The binder covers a surface of a DUF6504 domain-containing protein from unclassified candidate division Zixibacteria, where strands and loops present a mixture of aromatic and charged side chains.

Target sequence: MNEPEFISEAVAVVRDEKLGGPVSFRWRGHEYAVKEVIATWADCGFPAGAPRKKDWRLRRHRNYYRVETTDGAVYELYHDRGVKLAPGNWVLYCRLA

Starting minibinder, 63 residues: NRAAIRRLFRRTFRDFLPFFLRNVRNKELAGRPLSPRELRREARRAIRKFHRQFRAGLRRAAQ

Folding the sequences together gives this model.
């Protein structure tokens, strides 16, 4: 019944030093603490509209995290791991609940 | 800066498409397939959400 909310905003993420997953993120001036990482997955496919020939340079390299925050909300974030870009390429993708 | 604006649009749009398609699929799996009218309504609603997020990104970049 809850409608997922589309976000797609760059956010600052504090990662676990050993596991690399998100411990907290800062979004629109507020800090959100991760209570639990519910799921993780990777997306290495091609973006919509990509050429049918697969060129590894065009592949998305994203690690997704679905998390419950301590306020009870559920978000999905991803870390963009494409070519070596500047650090901090995290995006808050959506809110599920 | 036009290059930054294009990068923002591309990321927002590339994030939007799979989000919308997953949302439609989940509604169909939870109930009945959407009629063409229902799908059109969902598409209109989703486009408004895309515009809001893209414009919000533009405002943040203008700071």

All structures and outcomes here are model predictions rather than experimental findings. Each variant is compared with the working design, the best so far, and residues belong to the binder unless marked as the target's.

## Variant 1

Asp15 to Arg, Gln53 to Glu and Arg60 to Val give a far weaker predicted binder than the working design. No reliable pose emerges. Asp15, on the first helix, and Arg60, on the second, form salt bridges with target Arg62 and Glu9 respectively, and the mutations plausibly trade attraction for repulsion near both.

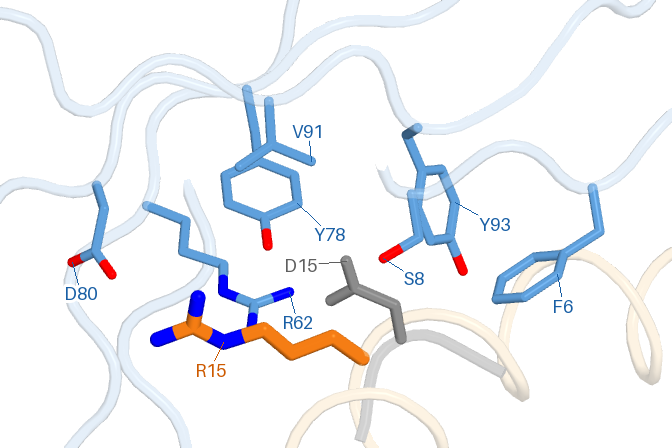
Asp15 to Arg, overlaid on the earlier pose near target Arg62 and Tyr78, with the old side chain gray, the new orange and target residues blue. The close-ups each come from a single predicted structure, whose polar contacts are dashed; a bond that most other predictions lack is treated as absent in the text.

## Variant 2

For Arg11 to Asn, Asp15 to Phe and Gln53 to Leu, the computed verdict is strongly unfavorable. The binder's placement becomes uncertain. Phenylalanine cannot reproduce Asp15's hydrogen bonds to target Ser8 and Tyr78, nor leucine Gln53's to target Glu9 and the Ile7 backbone.

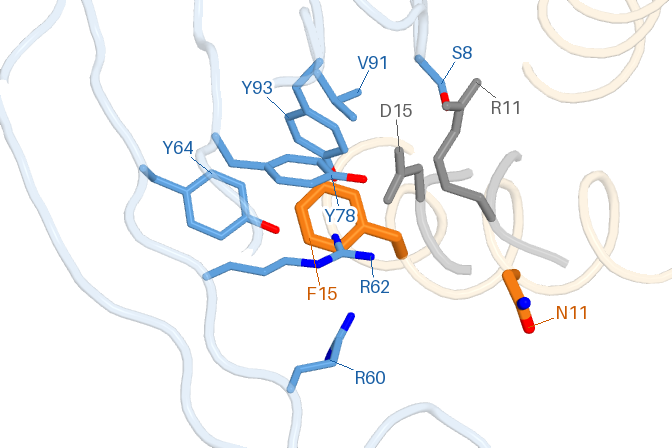
Asp15 to Phe and Arg11 to Asn, overlaid on the earlier pose near target Ser8 and Tyr78.

## Variant 3

Asp15 to Asn, Arg22 to Asp and Lys27 to Met amount to a large predicted setback. The complex is not reliably modelled. Asparagine keeps aspartate's shape without its charge, while Asp22 would face Arg22's former salt-bridge partner, target Glu76. Either could be responsible.

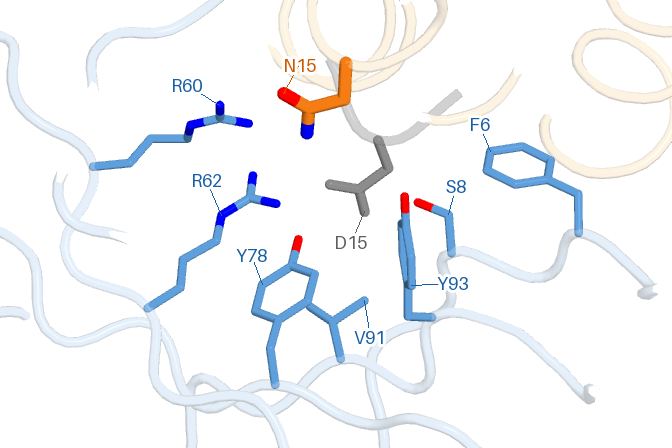
Asp15 to Asn, overlaid on the earlier pose near target Arg62 and Tyr78.

## Variant 4

With Arg14 to Glu, Phe16 to Val and Gln53 to Arg, predicted binding falls sharply. No dependable pose remains to explain why. Phe16 and Gln53 both rest against target Phe6 in the working design, and a small valine and a long arginine may fit there poorly.

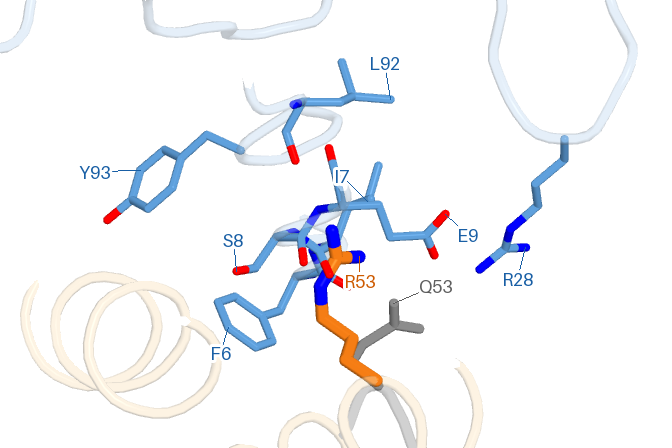
Gln53 to Arg, overlaid on the earlier pose near target Phe6, Ile7 and Glu9.

## Variant 5

Between the working design and a variant with Phe16 to Tyr, Lys49 to Ser and Arg60 to Tyr, the prediction strongly prefers the working design. Tyr16 still meets target Phe6, and Tyr60 lies against target Arg28. However, the salt bridges from positions 49 and 60 to target Glu3 and Glu9 vanish, along with Gln53's hydrogen bonds, probably loosening the second helix's hold.

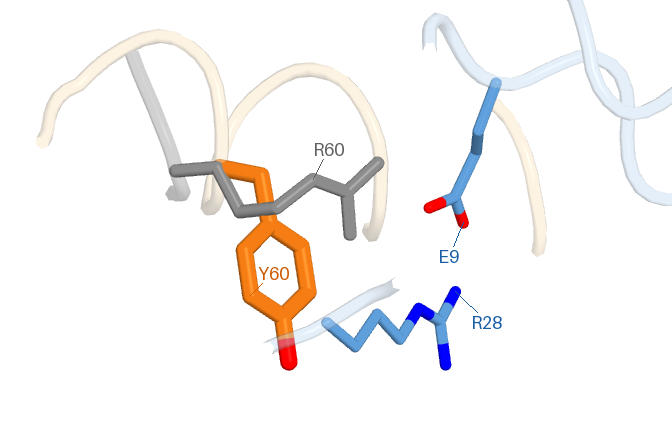
Arg60 to Tyr beside target Glu9 and Arg28.

## Variant 6

Arg14 to Val, Phe19 to Asn and Glu42 to Gln receive a strongly unfavorable prediction. The pose is uncertain. Phe19 nestles among target Pro4, Glu5, Phe6, Tyr93 and Cys94, and a small polar asparagine would probably leave this largely nonpolar patch underfilled.

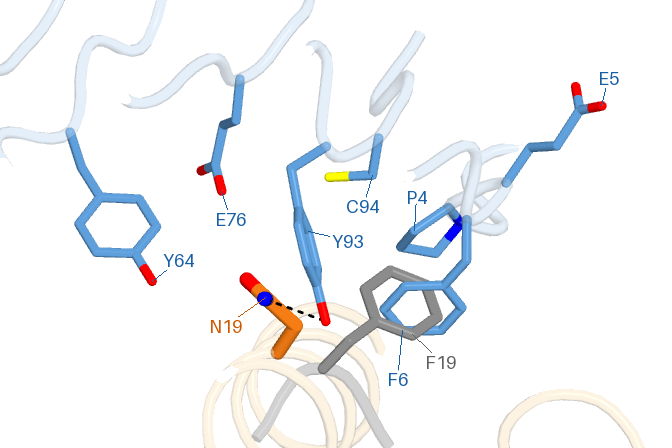
Phe19 to Asn among target Pro4, Phe6, Tyr93 and Cys94.

## Variant 7

Phe19 to Ile, Lys49 to His and Arg60 to Asn are modelled as a major setback. Again the binder is not placed reliably. Isoleucine is nonpolar but may lack the ring's reach, although losing the salt-bridging Lys49 and Arg60 could matter as much.

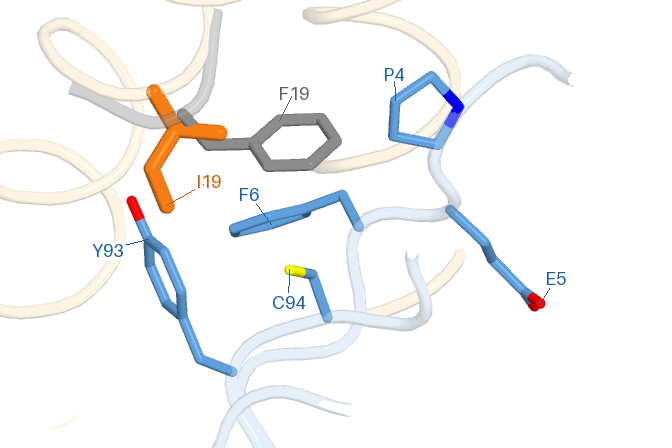
Phe19 to Ile, overlaid on the earlier pose near target Phe6 and Tyr93.

## Variant 8

After Pro18 to Lys, Arg22 to Tyr and Arg60 to Phe, expected binding drops steeply. The arrangement is doubtful, but neither aromatic residue can replace the arginines' salt bridges to target Glu76 and Glu9. Lys18 also adds positive charge near an arginine-rich surface.

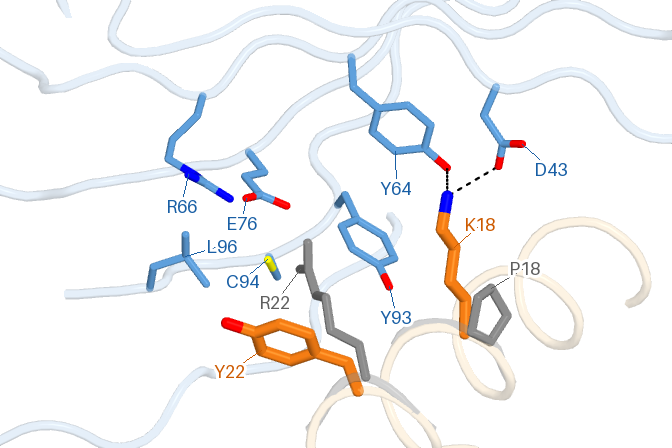
Arg22 to Tyr and Pro18 to Lys near target Arg66, Glu76 and Tyr93.

## Variant 9

Against a variant with Pro18 to Ala, Leu29 to Ala and His51 to Asn, the working design is by far the better predicted binder. The variant has no trustworthy pose, which the contacts do not explain: Pro18 only grazes target Tyr93, and the other two make no lasting contact.

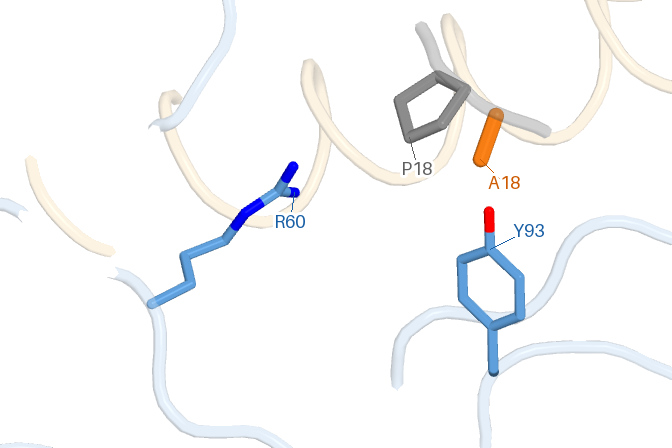
Pro18 to Ala, overlaid on the earlier pose near target Arg60 and Tyr93.

## Variant 10

For Arg11 to Phe, Pro18 to Glu and Lys27 to Phe, the computed verdict is strongly favorable, and all three carry forward. Glu18 forms a salt bridge with target Arg60, and the pose shifts, bringing Phe50 onto target Phe6. The new charge pair may outweigh the loss of Arg11's hydrogen bond to target Ser8 and Lys27's salt bridge to target Glu3. Removing proline may also steady the helix.

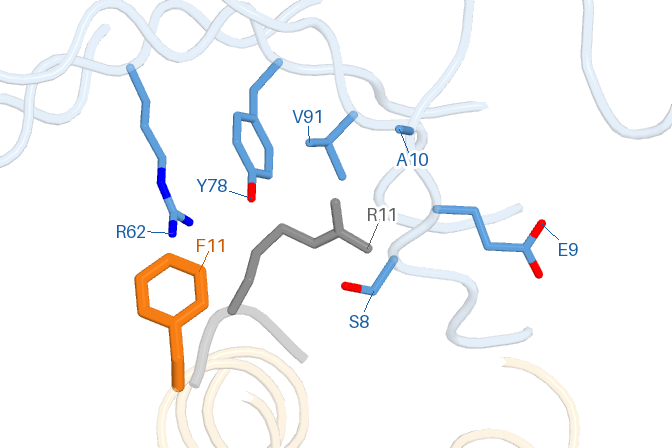
Arg11 to Phe near target Ser8, Arg62 and Tyr78.

## Variant 11

Phe11 to Arg, Phe27 to Lys and Arg32 to Gln bring a predicted improvement and enter the working design. Where Phe11 only brushed the target, Arg11 hydrogen-bonds to the side chain and backbone of target Ser8 and lies against target Val91. Asp15 also regains its hydrogen bond to that serine. Neither Lys27 nor the loop residue Gln32 makes lasting contact, so Arg11 is the likeliest contributor.

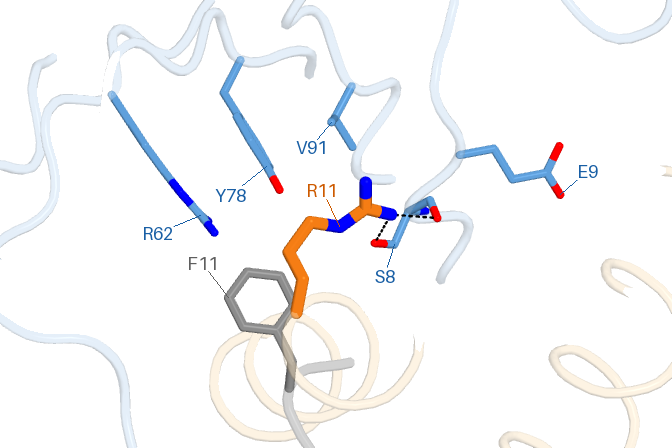
Phe11 to Arg near target Ser8 and Val91.

## Variant 12

With Thr12 to Ile, Phe16 to Trp and Glu18 to Asp, predicted binding falls greatly. The shorter Asp18 keeps the salt bridge to target Arg60 but loses Glu18's packing and backbone hydrogen bond at target Ala48. Ile12 and Trp16 still meet target Phe6, but Phe50 no longer does, perhaps displaced by their bulk.

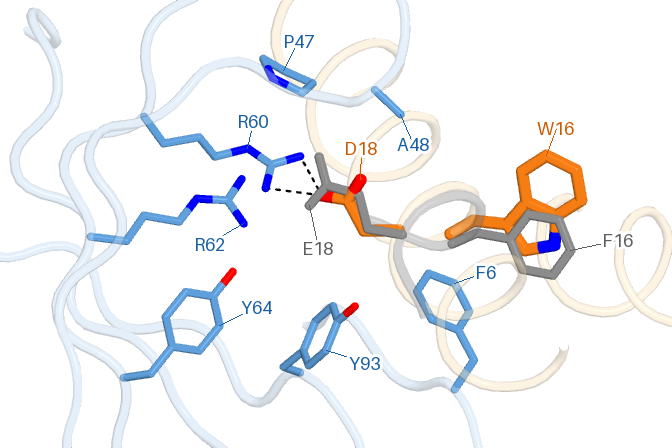
Glu18 to Asp and Phe16 to Trp near target Ala48, Arg60 and Phe6.

## Variant 13

A variant with Arg6 to Glu, Glu18 to Pro and Phe19 to Trp is a weaker predicted binder than the working design. Trp19 retains Phe19's partners, and position 6 stays clear of the target. Pro18 gives up target Arg60 and Ala48, the most evident cause.

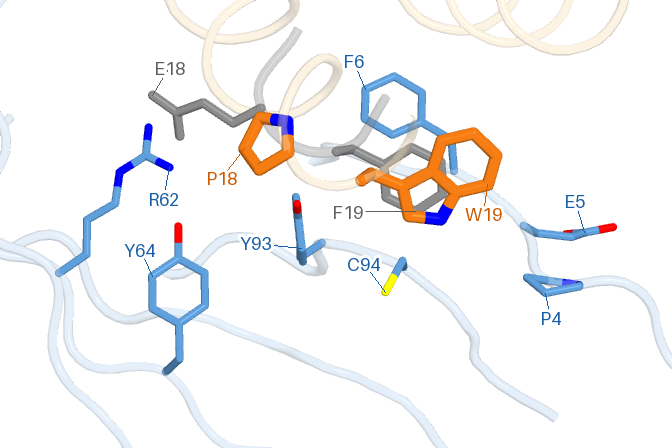
Phe19 to Trp and Glu18 to Pro near target Phe6 and Tyr93.

## Variant 14

The prediction for Arg11 to Gln, Phe16 to Trp and Arg60 to Glu is unfavorable. Trp16 stays on target Phe6, but Gln11 and Asp15 lose their hydrogen bonds to target Ser8. Glu60 abandons target Glu9, as expected of like charges. Both polar anchors appear weakened.

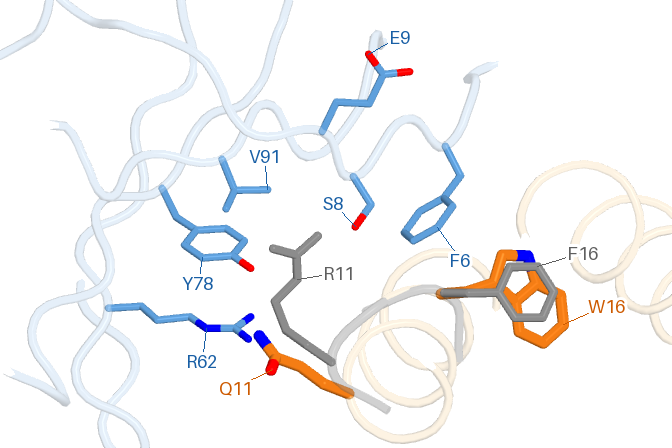
Arg11 to Gln and Phe16 to Trp near target Ser8 and Phe6.

## Variant 15

Phe16 to Met, Arg22 to Phe and Asn23 to Tyr make a large predicted setback. Met16 keeps contact with target Phe6, Phe22 trades the target Glu76 salt bridge for packing against target Leu96, and Tyr23 hydrogen-bonds to target Glu3. The binder shifts and Glu18 loses target Arg60, so the new contacts seem poor compensation.

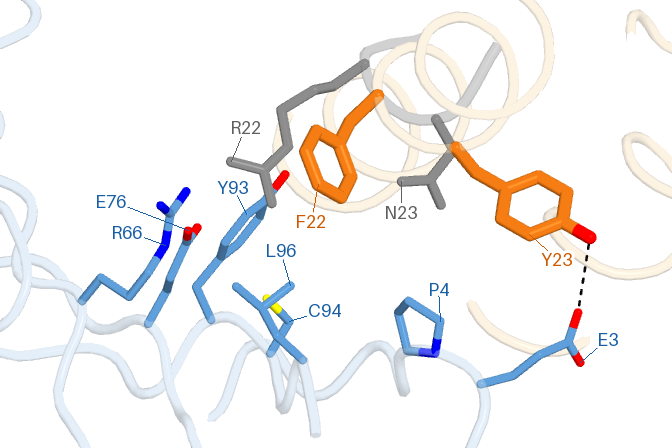
Arg22 to Phe and Asn23 to Tyr near target Glu76, Leu96 and Glu3.

## Variant 16

With Arg14 to Lys, Phe16 to Met and Phe19 to Met, expected binding goes down. Lys14 loses Arg14's hold on target Ala48 and approaches the like-charged target Arg62, to which Glu18 switches from target Arg60. Met19 and Phe50 lose target Phe6, suggesting poorer packing around that ring, although Met16 still touches it.

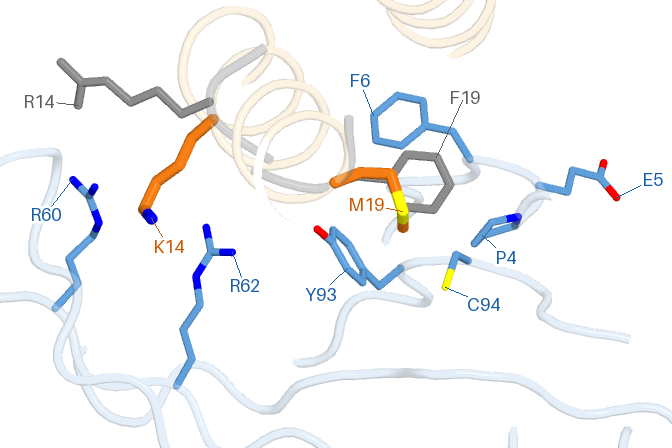
Phe19 to Met and Arg14 to Lys near target Phe6, Tyr93 and Arg62.

## What the predictions favor

The best design is variant 11, whose net mutations are Pro18 to Glu and Arg32 to Gln. It is predicted to bind far better than the start, with a confidently modelled interface.

Final sequence: NRAAIRRLFRRTFRDFLEFFLRNVRNKELAGQPLSPRELRREARRAIRKFHRQFRAGLRRAAQ

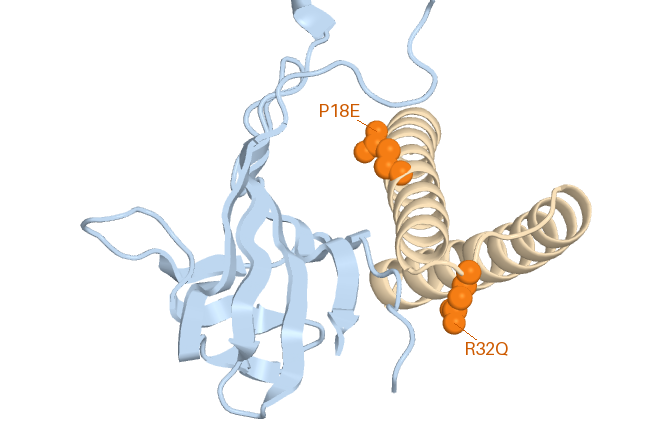
The final complex, target pale blue and binder pale orange, with side chains that differ from the start as orange spheres.

No mutation is tested alone, so these preferences are inferences. The predictions favor enclosing target Phe6 with Thr12, Phe16, Phe19 and Phe50, with Phe19 also covering target Tyr93 and Gln53 hydrogen-bonding to the target Phe6 backbone. They favor acidic residues facing target Arg60 and Arg62: aspartate at 15, which also bonds to target Ser8 and Tyr78, and glutamate at 18, long enough to reach target Ala48. Arginines at 11, 14, 22 and 60 suit target Ser8, Ala48, Glu76 and Glu9 respectively.

The predictions disfavor removing or reversing the paired charges, shortening Glu18 or returning it to proline, and replacing the phenylalanines at 16 and 19, even with other nonpolar side chains.